The target is an ASCH domain-containing protein from Pseudogulbenkiania sp.

Target sequence: MKELPISFNAPMVRAILAGAKTQTRRIIKPQPDHRTTRVSICRDQWMGNGPSGNGAGTAQWDPRRKSPFAVGDRLWVRQTWRLPGIFNAPTVCTFARSLVRHALDNGNKGASQYHRAMLMPRWASRILLEVVSVRAERLQDISDADAIAEGIGLNESAAGVPSTNPSGETLPVATFRRGVWEPIYGAEGWEANPWVWVVEFRRIDA

Starting binder sequence: SDDSRDIGFYDDDFEEYMNKQMKKFDRMFDKAVKDYKKAKKSGSKADYEKFEKDLKKAKKFFEKLVKIDNKYLEKKR

All structures and outcomes described here were computed predictions, not measurements.

## Round 1

The binder edits were S1->K, I7->T and D26->W. S1 had grazed target T80, I7 had rested against target S7, F8, N9 and I184, and D26 had hydrogen-bonded to the backbone of target R122. The variant was predicted to be a far weaker binder, so the starting sequence remained the working design. It could not be placed reliably on the target. A smaller, polar side chain at 7 or a bulky ring at 26 could have been responsible.

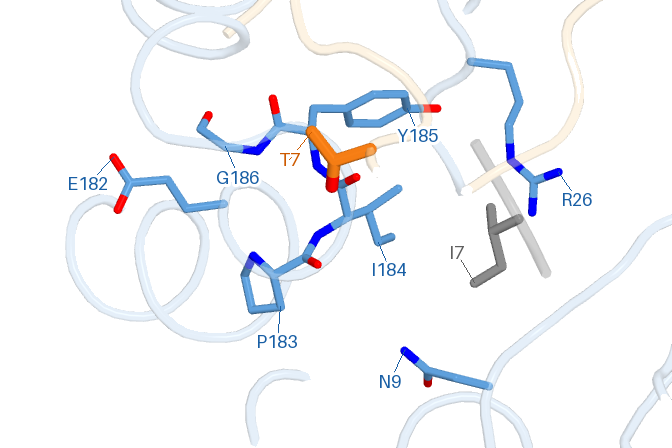
I7->T near target N9, I184 and Y185, with the variant laid onto the earlier pose, the old side chain gray, the new one orange and target residues blue. Each close-up shows one of several predicted models, with close polar atoms joined by dashes; a bond that most other predictions lack is treated as absent in the text.

## Round 2

This round combined S4->F, D12->Y and E15->Q. Binder S4 had brushed target N9, P183 and I184, while D12 and E15 had formed salt bridges with target K29 and R78, respectively. Relative to the working design, the predicted interaction was weaker, and the edits were dropped. The binder shifted and F4 settled against target N9 and I184, but both salt bridges disappeared. The lost charge pairing may have outweighed the added packing.

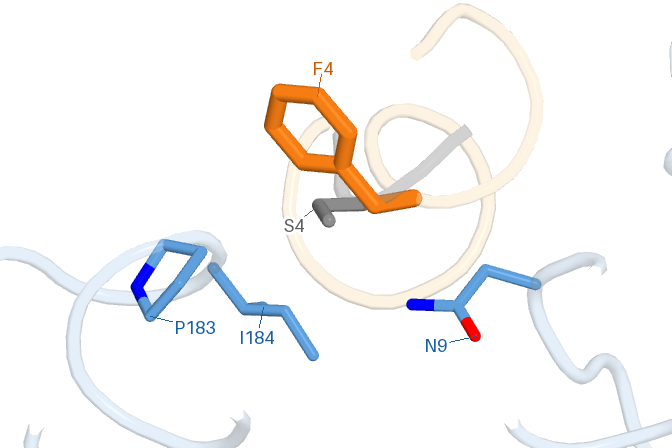
S4->F beside target N9, P183 and I184.

## Round 3

Next came D6->E, F9->A and D26->Y. Binder D6 had touched target R116 and A117, hydrogen-bonding to the latter's backbone. F9 had no steady partner, and D26 had bonded to the target R122 backbone. The change was predicted to hurt binding and was discarded. E6 lost A117, while Y26 kept the backbone bond and lay against target P121 and R122. The binder moved, separating I7 from target I184 and F25 from target P121. No single edit could be blamed.

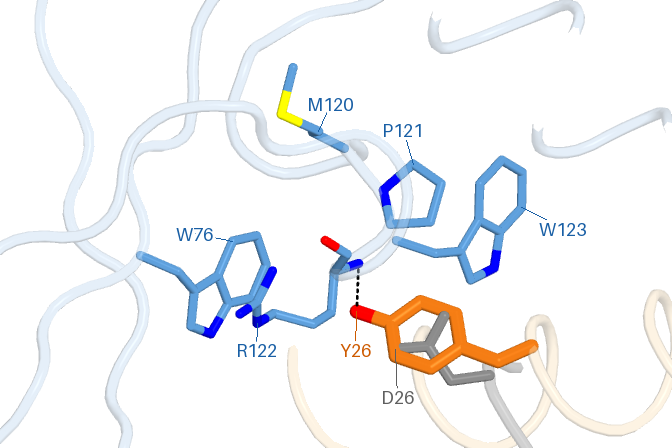
D26->Y beside target P121, R122 and W123.

## Round 4

F62->M replaced a binder ring that had nestled against target W81, H115 and L119. The predicted call was reduced binding, so F62 stayed. The methionine met target A103 and L104 instead, and binder V66 and D69 lost contact with target L119. A flexible hydrophobic chain apparently could not stand in for a broad, flat ring.

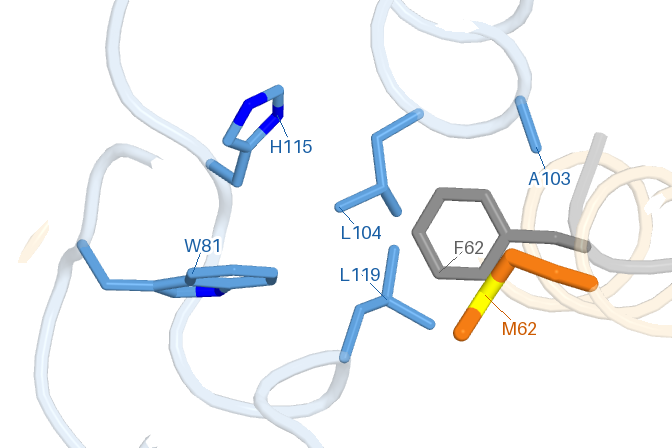
F62->M among target W81, A103, L104, H115 and L119.

## Round 5

The edits were N19->E, K34->D and L65->R. Binder N19 had hydrogen-bonded to target R78, K34 had no regular contact, and L65 had skimmed target L119. This variant was a weaker binder in the prediction and was set aside. The pose changed, and E19 lay against target P5 without pairing with R78. Positions 34 and 65 gained nothing, so the cause remained unclear.

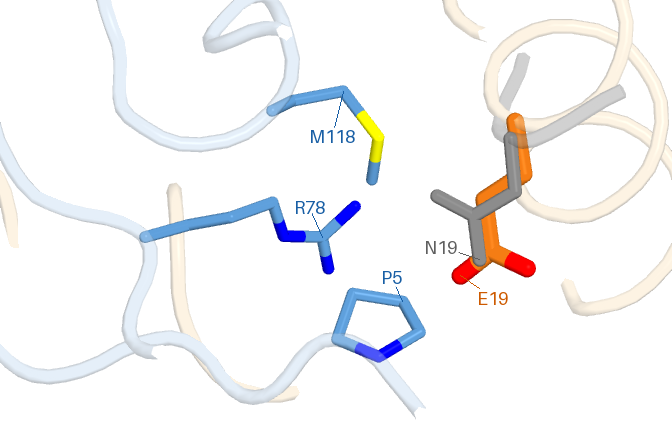
N19->E near target P5, R78 and M118.

## Round 6

This round made G8->A, D26->E and E52->M. Binder G8 had only grazed target Y185, D26 had bonded to the target R122 backbone, and E52 had brushed target H102. Together the edits made the predicted interaction stronger, and all three entered the working design. A8 packed against target I184 and Y185. E26 kept the backbone bond and added packing on target P121 and R122, while M52 found no steady partner. Closer packing at 8 and 26 plausibly helped, though this round could not divide the credit.

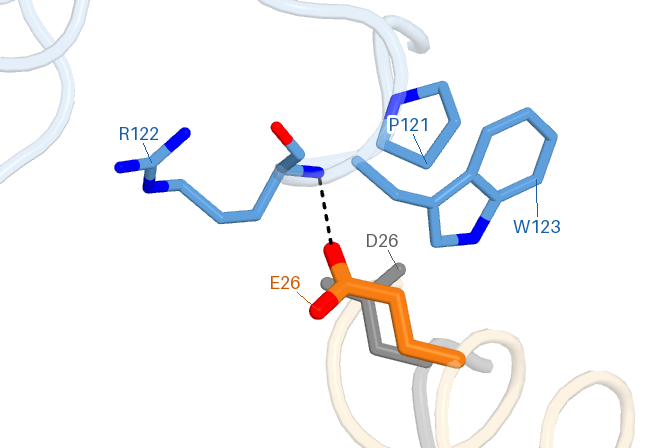
D26->E beside target P121, R122 and W123.

## Round 7

D3->E, M18->A and F62->E came together. Binder D3 had touched target N9 and bonded to the backbone of target A10. M18 had covered target M118, and F62 had occupied the target's W81, H115 and L119 patch. The change was predicted to hurt binding severely and was rejected. No dependable pose emerged. Putting a charge on a largely nonpolar patch was a likely cost, but the other edits could also have contributed.

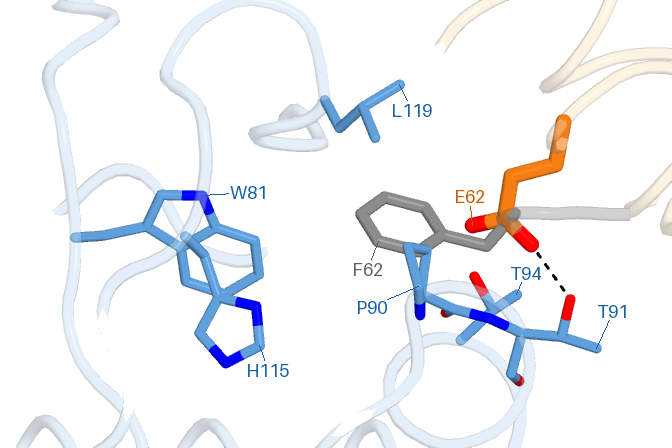
F62->E near target W81, H115 and L119.

## Round 8

F62->T alone changed the binder residue that sat against target W81, H115 and L119. The prediction called for greatly reduced binding, and F62 was retained. Threonine made no steady contact with the target. With the methionine result, this suggested that the site needed both the reach and the shape of the ring.

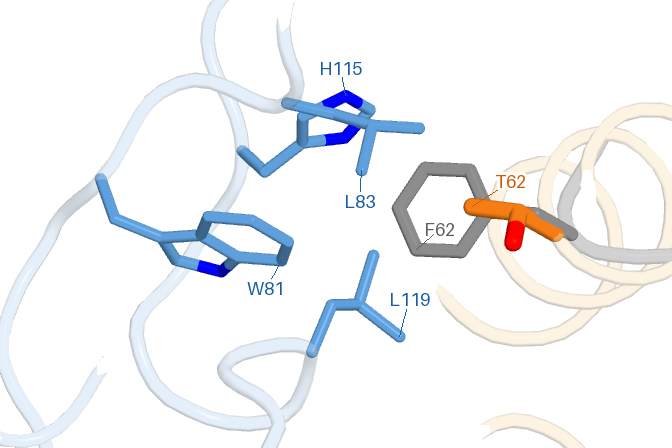
F62->T near target W81, L83, H115 and L119.

## Round 9

E26->Q swapped an acid for an amide. Binder E26 had packed against target P121 and R122 and bonded to the R122 backbone. The variant was modelled as a weaker binder, so E26 stayed. Q26 preserved the R122 contacts but lost P121. Since the two side chains are similar in size, negative charge near the arginine probably mattered, although no salt bridge was seen.

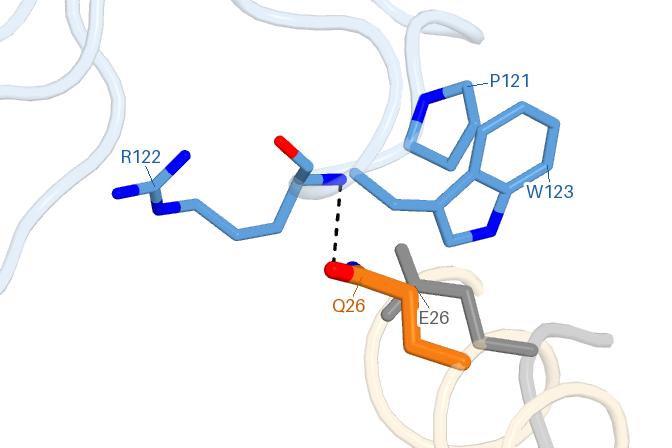
E26->Q beside target P121, R122 and W123.

## Round 10

The edits were F29->N, Y36->H and F51->Y. In the model used for this comparison, binder F29 had touched target A96 and W123, Y36 had touched target P90, and F51 had touched target C93. The predicted interaction became neither clearly stronger nor weaker, and the working design stood. The binder shifted, with N29 and Y51 making only glancing contacts and H36 no steady ones. These positions changed partners between models, so their packing may have contributed little.

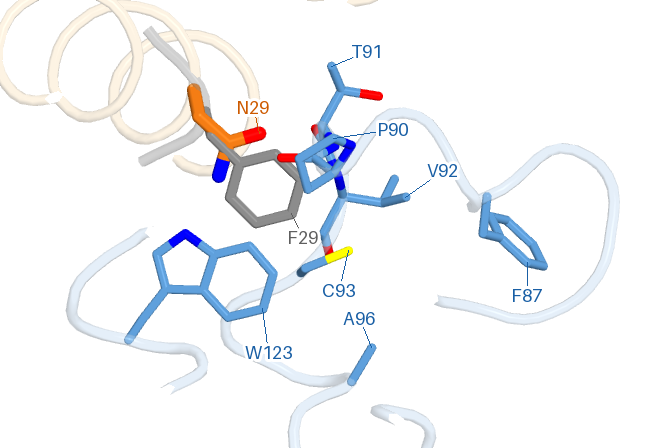
F29->N near target P90, T91, A96 and W123.

## Round 11

F9->V altered a binder loop residue with no steady target contact. The change was predicted to help binding and was carried forward. V9 had no steady contact either, and neighboring A8 lost its packing on target I184. The contacts did not explain the gain, though an effect on the loop's shape was possible.

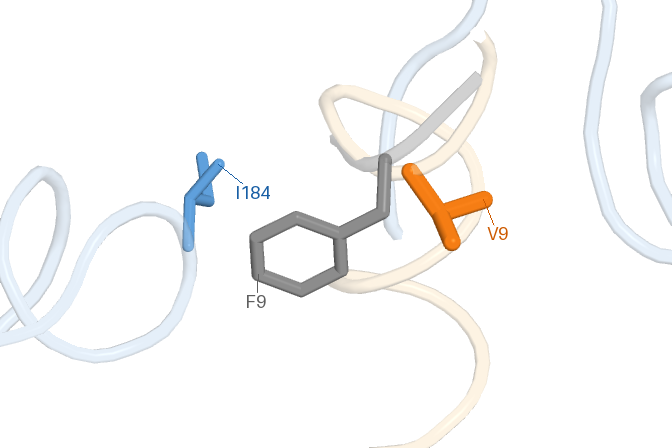
F9->V with target I184.

## Round 12

E15->K reversed the charge of a binder residue that had formed a salt bridge with target R78 and packed on target M118. The predicted call was reduced binding, so E15 remained. K15 lost the bridge and only brushed M118. As with the glutamine in round 2, the result fitted a preference for an acid opposite R78.

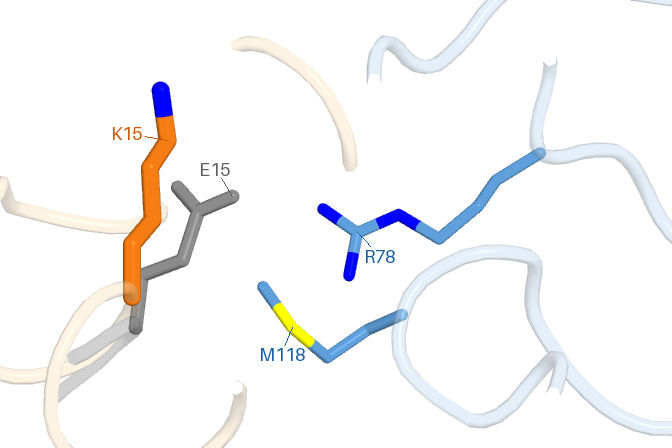
E15->K near target R78 and M118.

## Round 13

D69->F replaced a residue in the binder's third helix that had formed a salt bridge with target R116 and touched target L119. The variant was expected to bind far more weakly and was dropped. F69 packed against target R116, M118 and L119, but the bridge was gone. The binder also shifted, and D3 and S4 lost their hydrogen bonds to target A10 and N9. Nonpolar contact seemed a poor substitute for this charge pair.

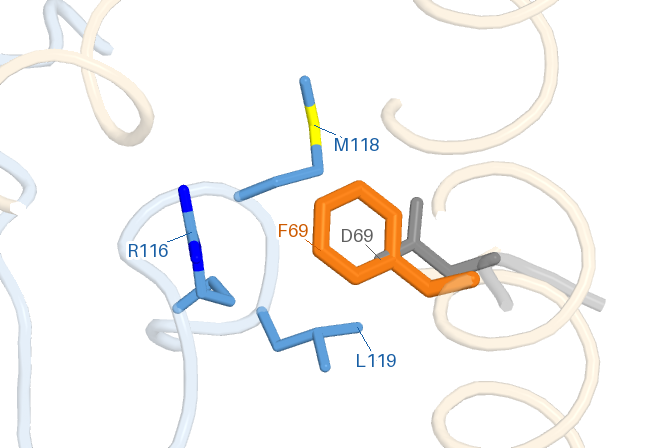
D69->F beside target R116, M118 and L119.

## Round 14

This round combined D12->E, F25->M and F29->Y. Binder D12 had touched target K29, F25 had lain on target P121, and F29 had met target V100 and W123. Relative to the working design, the modelled interaction was weaker, and none of the edits was kept. E12 and M25 held their partners only lightly, while Y29 traded V100 for target F87. The pose shifted and the binder's first helix lost hydrogen bonds, so several small disturbances may have added up.

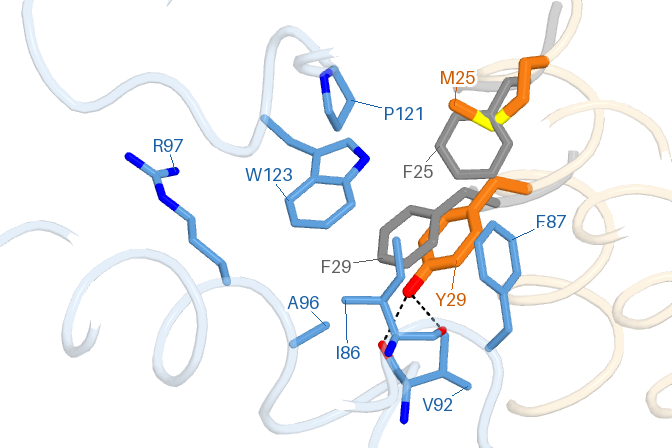
F29->Y and F25->M near target F87, P121 and W123.

## Round 15

A8->G restored the original residue where binder A8 had packed against target Y185. The change was predicted to hurt binding, and A8 stayed. Glycine only skimmed target I184 and Y185. This isolated one edit from round 6 and supported alanine, whose methyl group probably filled a small gap and may also have steadied the helix.

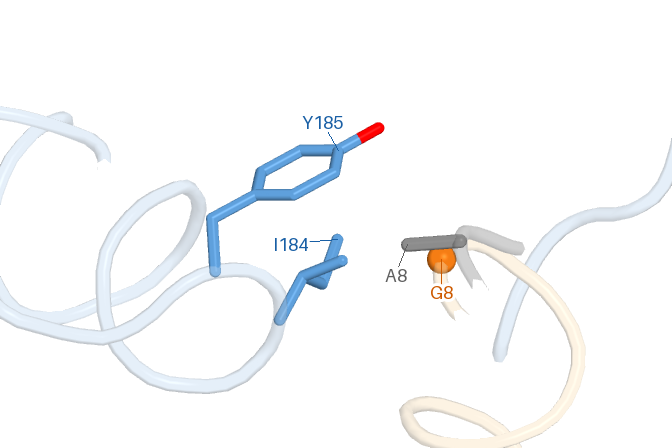
A8->G beside target I184 and Y185.

## Round 16

N19->M changed the binder residue that had hydrogen-bonded to target R78. The prediction showed essentially no effect on binding, and N19 was retained. M19 gave up the bond and rested on target P5. Either the bond was worth little or the nonpolar contact compensated, as the charged E19 of round 5 might not have done.

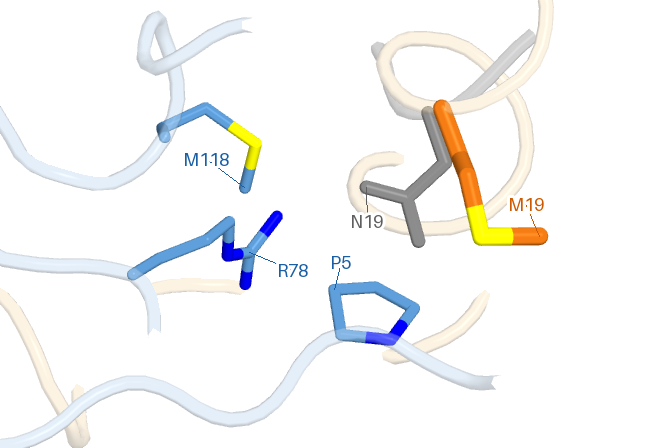
N19->M near target P5, R78 and M118.

## Round 17

F25->D replaced the binder ring that had lain on target P121. This variant was predicted to be a weaker binder and was discarded. D25 made no steady contact, the binder moved, and F29 lost target V100 and W123. Aromatic rings pack well on proline, which may explain why neither aspartate nor the earlier methionine maintained that contact.

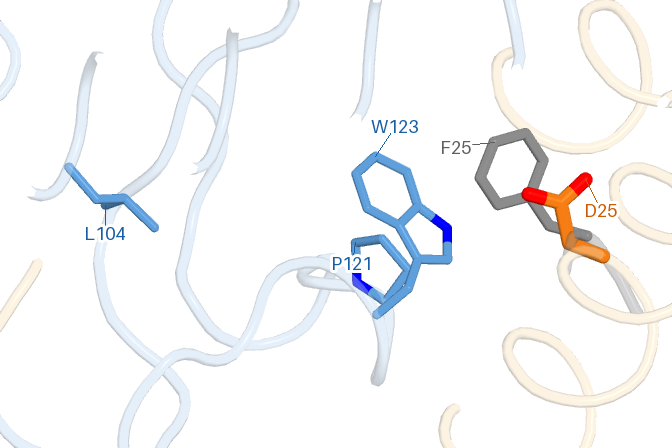
F25->D near target L104, P121 and W123.

## Round 18

E26->F altered the binder residue that had packed on target P121 and R122 and bonded to the R122 backbone. It made the predicted interaction far weaker, so E26 stayed. F26 still touched both residues, but the hydrogen bond vanished and the binder shifted, pulling M22 off target P121. Every variant with an aromatic residue at 26 had fared worse, consistent with a preference for an acid.

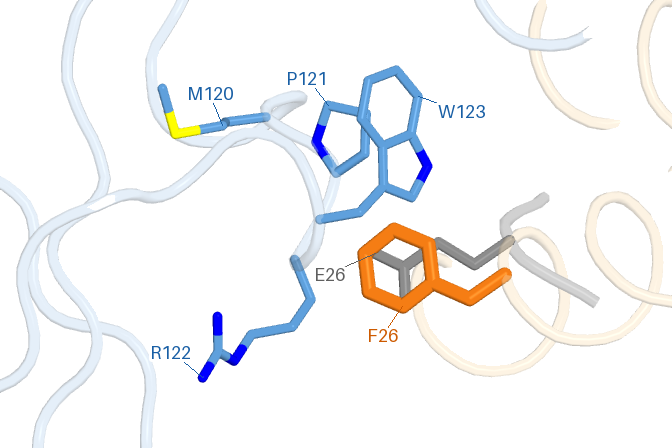
E26->F beside target M120, P121, R122 and W123.

## What the predictions favored

The best design was the working design from round 11, carrying G8->A, F9->V, D26->E and E52->M. It was predicted to bind far better than the start, with a confidently modelled interface.

Final binder sequence: SDDSRDIAVYDDDFEEYMNKQMKKFERMFDKAVKDYKKAKKSGSKADYEKFMKDLKKAKKFFEKLVKIDNKYLEKKR

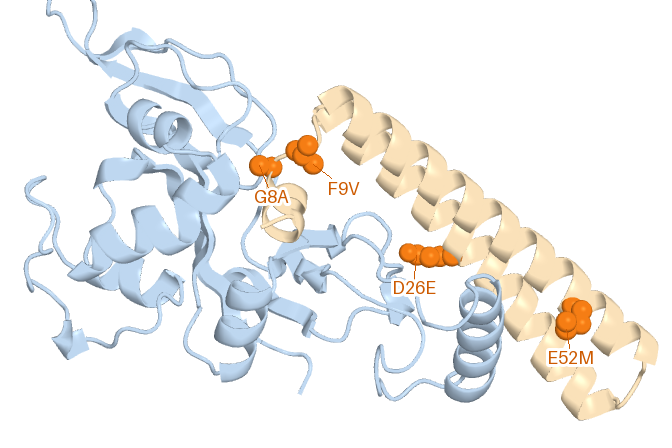
The final complex, with the target pale blue, the binder pale orange and side chains that differ from the start as orange spheres.

The predictions favored nonpolar packing flanked by acids facing the target's arginines. Binder F62 needed its ring against target W81, H115 and L119, and F25 was best left aromatic against target P121. Binder E15 and D69 paired with target R78 and R116, while E26 suited the surroundings of target R122.

In the binder's first helix, alanine was preferred to glycine at 8, beside target Y185. Binder I7 and M18 also packed on the target, but were edited only in combinations. Valine beat phenylalanine at binder position 9 without an evident contact, and the value of M52 was never isolated. Binder position 19 tolerated methionine, and 29, 36 and 51 tolerated a joint change to more polar residues.

The edits to avoid, according to the predictions, were those that removed the ring at binder position 62, put a charge at 25, or gave up the acids at 15, 26 and 69. Aromatic replacements at 26 and 69 were especially costly, even though they still touched the target.